Let's begin with a 75-residue minibinder and its target, a bacterial NIPSNAP family protein.

The target: MQPCPPVVELRRYTLKPGRRDDLIALFEREFVETQEAAGMTLLGQFRDLDAPDRFVWMRGFPDMERRREALGAFYGGPVWKAHREAANDTMIDSDDVLLLRRVVLPPLYGEGQAASAARVGDRTASPPGPSGATLPMKGRESVITATVLYLAEPADADLKAWFEAEVRPAGDVLGVFETEAAANTFPALPVREGEHAFVWLARGAGPERLPAWLERRLVRPPEVMRLAPTPRSRLR

The starting design: MTPEEEAEERFRDPRELRRHIAKLARARGAGGLSLDDLLRMSPEEVIDALDESGPQRLTRKQQAVVRLFHQVFGR

A model of the two together, with the target as the first chain:
């Protein structure tokens, strides 16, 4: 039931070869609780399965002004200052950041307002316990597919209707987002600008093909990332 | 494309480059340094100062923009 925050960053770091697990260990030891204490929601941390030096992670905020305040408190705080050199030493690039807002879907005609808007933070379902039997545990990898569409214009009602009709029913959708149009409230950390992204996370494979009308709206090829959650990732 | 090539393509207009550097310095807590102050420093000194004053080190793309700024205006 816990709602996804309205403002979200999808952060994609390129790390020095062999250093991804160093950053993940440091991140999970030092930066999860401290970012949450500053007012952020740590939504997830992931290894990119197709790019061994890429670390992908997501954090959320209640709104853009509180994003400014939370980022200031964390990056100006003692835990970041104590560990910033170790974190930075793992990184080649940390500026591939999509600043996003949660998509609130319109109610279907005749259905009212009962449906949940988003549940990204609620996807830490309890695993089924073994009932006195040992399962082959290594075959139960959770793979989350993150899909990014880069559009010439913001996602319109037709795209959102297509998503609800064709994408959501075919998978276990964990969250849907689009570019936050407001200016970056923490300019010391760059975000990608001048783009109109439509983004979703789902368990399982992403769509194999897009309809031709949607392909014509793209300004570059879609990105599809296969993501494995780290041990402390909320999204799994 | 390298960060240097990207910076040169992005900032072909020197007015955009000046504006971007001023904005970057302000965003990172160094708004008290004028563009002339930054040009009196070496590019490496600017990078070090912005690394220290900001939340994270400058990225390689940002460093390339600082170096381009010195190439274009520092002669």
């Amino acid at each position: 039931m816990q709602p996804c925050p309205p403002v979200v960053e999808l952060r994609r770091y390129t790390l020095k070869p062999g250093r991804r697990d160093d950053l993940i260990a440091l991140f999970e030891r030092e930066f999860v609780e401290t970012q949450e204490a500053a007012g952020m929601t740590l939504l997830g941390q992931f290894r990119d399965l197709d790019a061994p030096d890429r670390f992908v992670w997501m954090r959320g905020f209640p709104d853009m002004e509180r994003r400014r305040e939370a980022l200031g408190a964390f990056y100006g705080g003692p835990v970041w200052k104590a560990h910033r050199e170790a974190a930075n030493d793992t990184m080649i690039d940390s500026d591939d950041v999509l600043l996003l807002r949660r998509v609130v879907l319109p109610p279907l005609y005749g259905e009212g307002q009962a449906a949940s808007a988003a549940r990204v933070g609620d996807r830490t379902a309890s695993p089924p316990g073994p009932s006195g039997a040992t399962l082959p545990m290594k075959g139960r990898e959770s793979v989350i597919t993150a899909t990014v569409l880069y559009l010439a214009e913001p996602a319109d009602a037709d795209l959102k209707a297509w998503f609800e009709a064709e994408v959501r029913p075919a998978g276990d959708v964990l969250g849907v987002f689009e570019t936050e149009a407001a200016a970056n409230t923490f300019p010391a950390l760059p975000v990608r600008e001048g783009e109109h992204a439509f983004v979703w996370l789902a368990r399982g494979a992403g769509p194999e093909r897009l309809p031709a009308w949607l392909e014509r709206r793209l300004v570059r090829p879609p990105e599809v990332m296969r993501l494995a959650p780290t041990p402390r990732s909320r999204l799994r | 494309m390298t960060p240097e090539e990207e910076a040169e393509e992005r900032f072909r207009d020197p007015r955009e480059l000046r504006r971007h550097i001023a904005k970057l310095a302000r965003a990172r807590g160094a708004g008290g340094l004028s563009l002339d102050d930054l040009l009196r420093m070496s590019p490496e000194e600017v990078i070090d100062a912005l690394d220290e004053s900001g939340p994270q080190r400058l990225t390689r793309k940002q460093q390339a923009v600082v170096r381009l700024f010195h190439q274009v205006f520092g002669r």

Every structure and outcome here is computed, with no experiment behind it.

The binder leans on the target mainly through the loop between its fourth and fifth helices. There, Pro55 and Gln56 rest against the target's Tyr75, Trp80 and Leu189, while Arg57 meets Asn88 and Thr59 meets Asp95. On either side, binder Asp51 reaches target Arg84, and binder Arg60 pairs with target Asp93. From helix 2, Ala27 and Arg28 touch the target's Pro187 and Ala188.

## Trial 1: Arg28Leu

Binder Arg28 lies against target Ala188 and hydrogen-bonds to its backbone. Swapping in leucine is predicted to be tolerated, and the baseline, our best design so far, stays put. Leucine still touches Ala188, and the lost hydrogen bond appears dispensable.

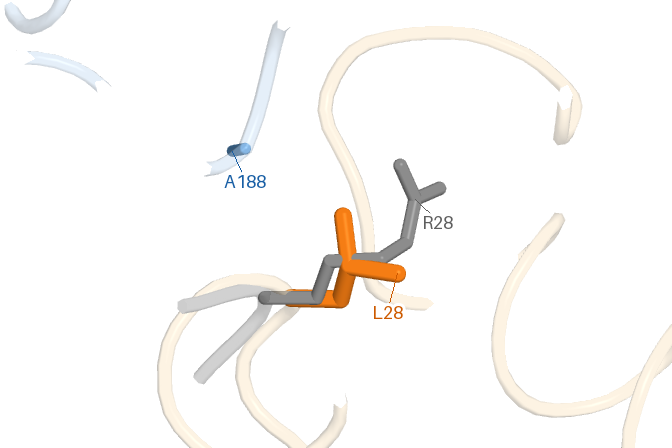
Arg28Leu beside target Ala188, with the old side chain gray, the new one orange and target residues blue. In every panel, a dashed line is a polar contact in that particular model; the discussion ignores those that don't recur across predictions.

## Trial 2: Gln56Arg

In the binder's loop, Gln56 nestles against target Tyr75, Trp80 and Leu189. With arginine there, computed binding goes down sharply. The variant cannot be placed reliably, but a long, charged side chain plausibly fits poorly among these largely nonpolar neighbours.

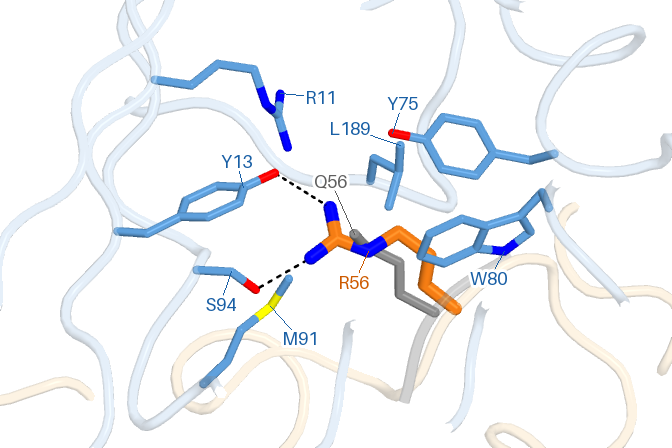
Gln56Arg with target residues including Tyr75, Trp80 and Leu189.

## Trial 3: Thr59Ser

Binder Thr59 touches target Asp95, and serine keeps its hydroxyl while dropping its methyl group. The result is a large predicted gain, and Thr59Ser enters the baseline. Serine hydrogen-bonds to Asp95 and touches Asp93, while binder Gln56 and the Arg60 backbone gain hydrogen bonds to target Tyr13 and Asp93, respectively. The smaller residue probably lets the loop settle closer here, though some packing on target Phe186 and Ala188 is lost.

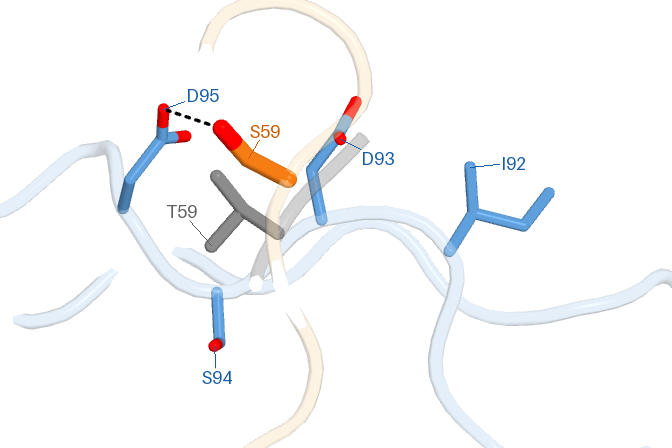
Thr59Ser beside target Ile92, Asp93, Ser94 and Asp95.

## Trial 4: Ser59Arg

Now arginine replaces that serine, which contacts target Asp93 and Asp95. This is predicted to be severely damaging. No dependable arrangement of the complex emerges, but bulk may outweigh any attraction to the aspartates, which would also fit serine's advantage over threonine.

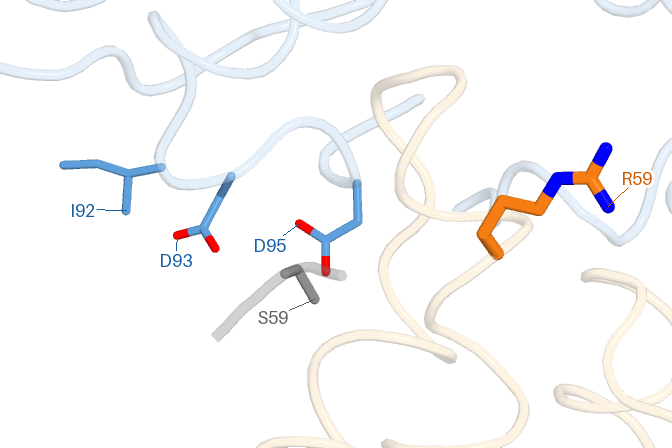
Ser59Arg laid onto the earlier design's pose, near target Ile92, Asp93 and Asp95.

## Trial 5: Gln62Lys

On the binder's fifth helix, Gln62 only grazes target Pro190. Changing it to lysine brings a large predicted loss. The binder's placement becomes uncertain, and so faint an original contact does not explain why.

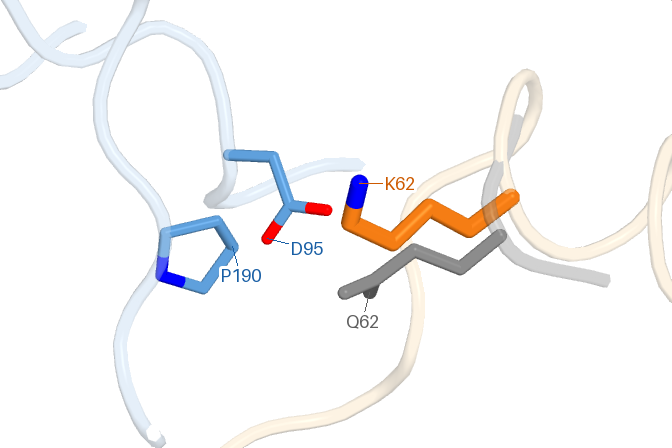
Gln62Lys with target Asp95 and Pro190.

## Trial 6: Gln56Met

In the baseline, binder Gln56 hydrogen-bonds to target Tyr13 and Ser94 and rests on Trp80 and Leu189. Methionine here is predicted to be advantageous, and we carry it forward. It gives up those hydrogen bonds and fits against Tyr13, Trp80, Met91 and Leu189. Its flexible, nonpolar chain probably fills this pocket well enough to repay the loss.

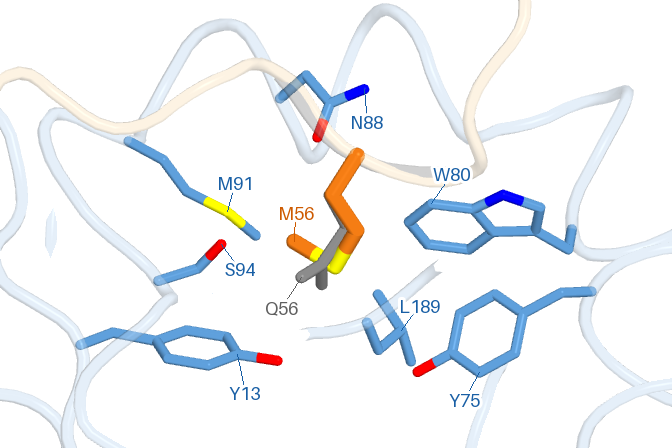
Gln56Met among target residues including Tyr13, Trp80, Met91 and Leu189.

## Trial 7: Pro55Thr

Binder Pro55 sits against target Tyr75, Ala188 and Leu189, its backbone hydrogen-bonded to Trp80 and Arg84. Put threonine there, and computed binding goes down steeply. Those contacts give way to a backbone hydrogen bond with target Asn88. Proline's ring likely supplies both a nonpolar surface and a constraint on the loop's shape.

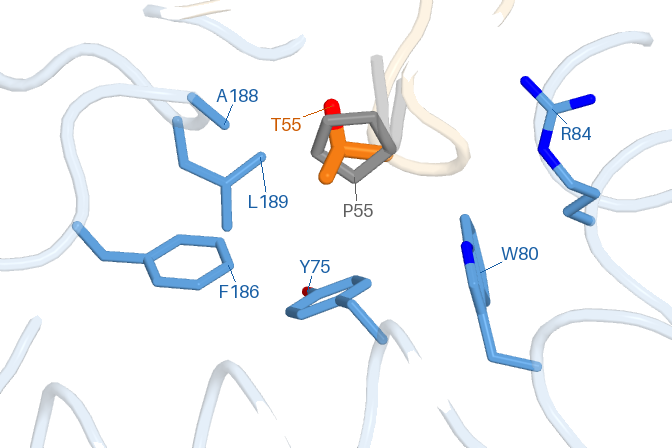
Pro55Thr with target residues including Tyr75, Trp80, Arg84 and Leu189.

## Trial 8: Met56Ile

Branched isoleucine now replaces binder Met56, which touches target Tyr13, Trp80, Met91 and Leu189. Predicted binding is essentially unchanged, so methionine stays. Isoleucine loses Tyr13 but keeps the other neighbours, which apparently suffices.

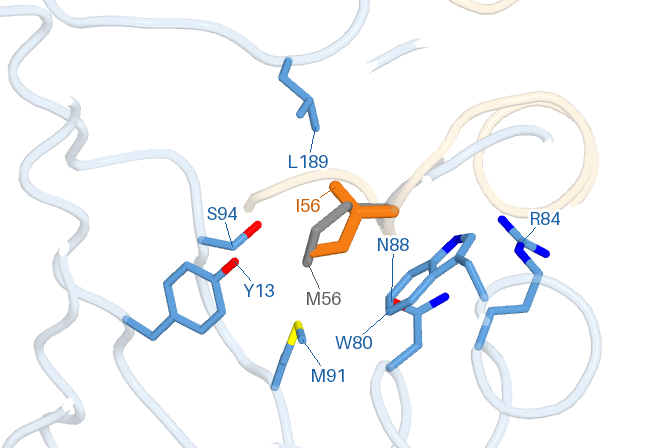
Met56Ile among target residues including Tyr13, Trp80, Met91 and Leu189.

## Trial 9: Arg60Val

Binder Arg60 lies along target Ile92 and Asp93, holding the aspartate through a salt bridge and a backbone hydrogen bond. Valine in its place is predicted to be highly damaging. It merely brushes Ile92, and binder Ser59 also loses touch with Asp93. Valine presumably lacks the reach and charge this site favors, and new contacts elsewhere do not compensate.

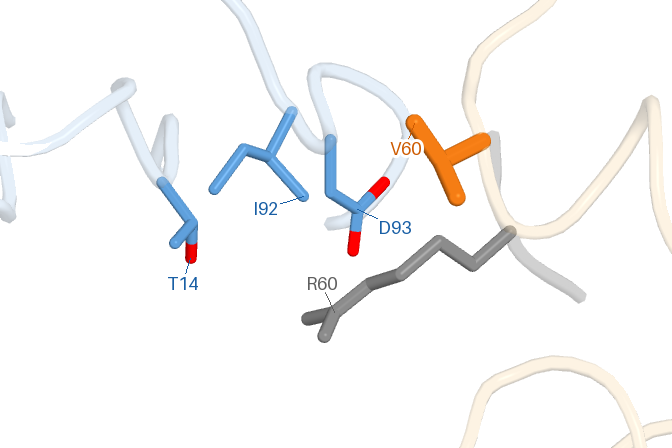
Arg60Val beside target Thr14, Ile92 and Asp93.

## Trial 10: Pro55Ala

We return to binder Pro55, against target Tyr75, Ala188 and Leu189, and substitute alanine. The predicted loss is large. Alanine keeps Tyr75, Leu189 and the backbone bond to Trp80, but loses Ala188 and the bond to Arg84. Since a fair amount of contact survives, proline's rigidity may be much of what is missing.

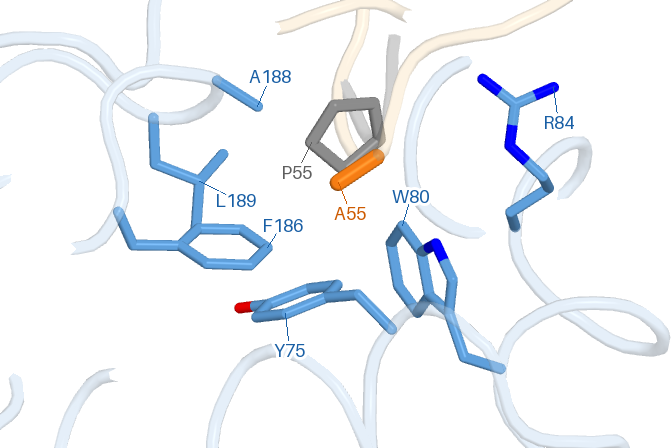
Pro55Ala with target residues including Tyr75, Arg84, Ala188 and Leu189.

## Trial 11: Arg60Glu

This edit reverses the charge of binder Arg60, the salt-bridge partner of target Asp93. Computed binding goes far down. Glutamate puts a negative charge beside Asp93, probably turning attraction into repulsion. Together with valine, it suggests that the salt bridge matters.

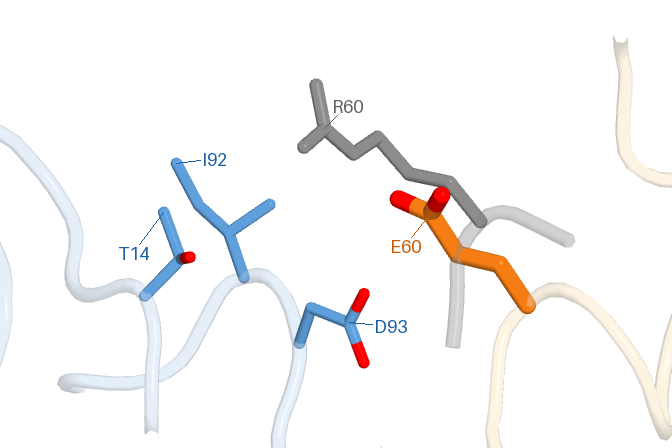
Arg60Glu beside target Thr14, Ile92 and Asp93.

## Trial 12: Arg57Asp

Binder Arg57 hydrogen-bonds to the backbone of target Met91 and lies near the positive Lys16. Aspartate here produces a large predicted loss. Yet it forms a salt bridge with target Arg84 and contacts Asn88. Losing the reach to Met91 may contribute, but the contacts do not account for so large a drop.

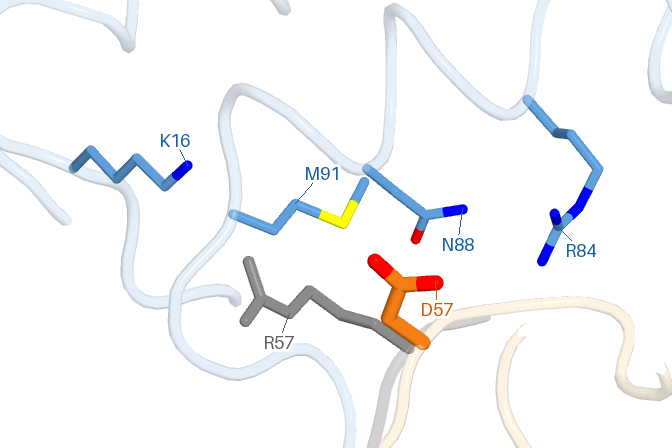
Arg57Asp with target Lys16, Arg84, Asn88 and Met91.

## Trial 13: Gly54Ala

Binder Gly54 hydrogen-bonds through its backbone to target Arg84, and alanine adds a methyl group. Computed binding goes up, so Gly54Ala joins the baseline. The Arg84 bond remains, and binder Ala27 gains a backbone hydrogen bond with target Ala188. Binder Pro55 leaves Ala188, rests on Trp80 and switches a backbone bond from Trp80 to Asn88. The benefit looks indirect, perhaps arising from a stiffer, slightly reseated loop.

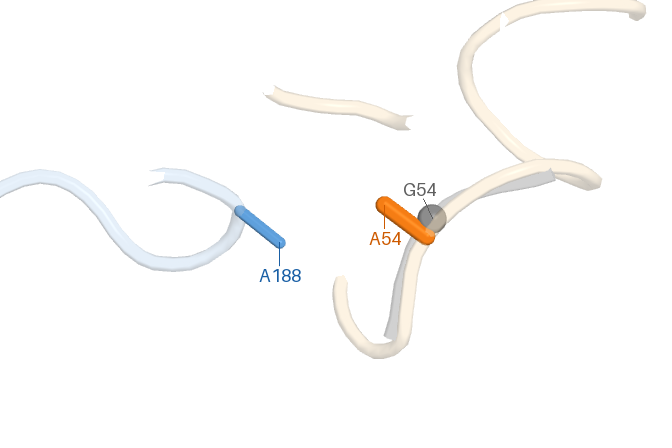
Gly54Ala with target Ala188.

## Trial 14: Arg57Lys

In this baseline, binder Arg57 is still near target Lys16, and it both touches Asn88 and bonds to it through the binder's backbone. Lysine preserves the charge. The edit is predicted to be damaging. Lysine touches Asn88 but loses the hydrogen bond, suggesting that arginine's shape helps position the loop in a way charge alone cannot.

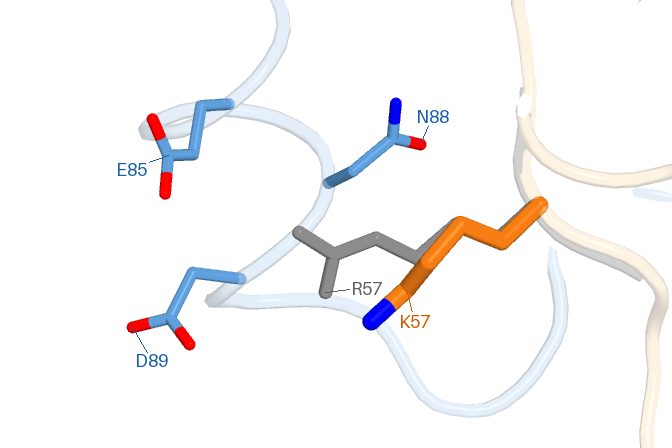
Arg57Lys beside target Glu85, Asn88 and Asp89.

## Trial 15: Met56Asn

Small, polar asparagine replaces binder Met56 amid target Tyr13, Trp80, Met91 and Leu189. This is predicted to be tolerated, and the baseline keeps methionine. Asparagine retains Leu189 and hydrogen-bonds to Ser94, while binder Arg57 trades its backbone bond to target Asn88 for a salt bridge with Asp89. Polar contacts may therefore make up for reduced packing.

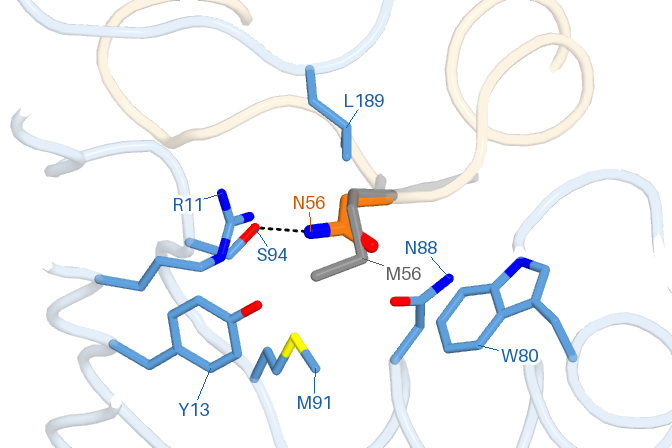
Met56Asn among target residues including Tyr13, Trp80, Ser94 and Leu189.

## What the predictions favor

The best design in the series carries Gly54Ala/Gln56Met/Thr59Ser, a large predicted gain over the start, with a confidently modelled interface.

Its sequence: MTPEEEAEERFRDPRELRRHIAKLARARGAGGLSLDDLLRMSPEEVIDALDESAPMRLSRKQQAVVRLFHQVFGR

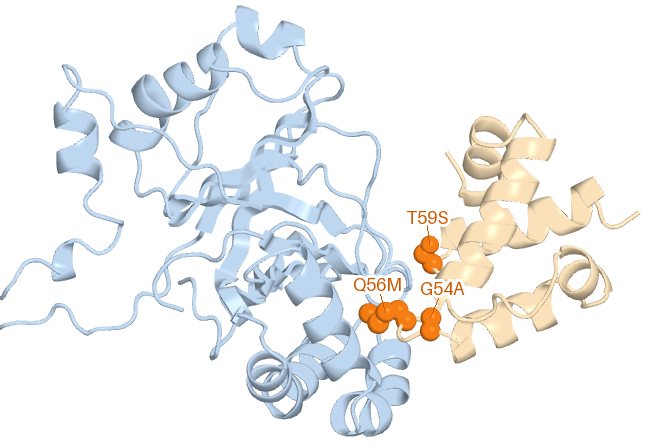
The whole final complex, target pale blue and binder pale orange, with the Gly54Ala/Gln56Met/Thr59Ser side chains as orange spheres.

Binder positions 54 to 57, 59 and 60 carry most of this interface, supported by Ala27 against target Pro187 and Ala188, and by Asp51 and Glu52 at target Arg84. The predictions favor alanine over glycine at 54, and proline at 55, against the target's Tyr75, Trp80 and Leu189. Position 56 suits an uncharged side chain: methionine beats glutamine, and isoleucine and asparagine each roughly match methionine. Further along, the preference is for arginine at 57, a small hydrogen-bonding serine at 59 beside target Asp95, and arginine at 60 to pair with target Asp93.

The same predictions argue against threonine or alanine at 55, arginine at 56 or 59, aspartate or lysine at 57, valine or glutamate at 60, and lysine at 62. Overall, they favor a constrained, closely fitting loop that covers the target's aromatic patch and meets its aspartates with a small hydroxyl and a long, positive side chain.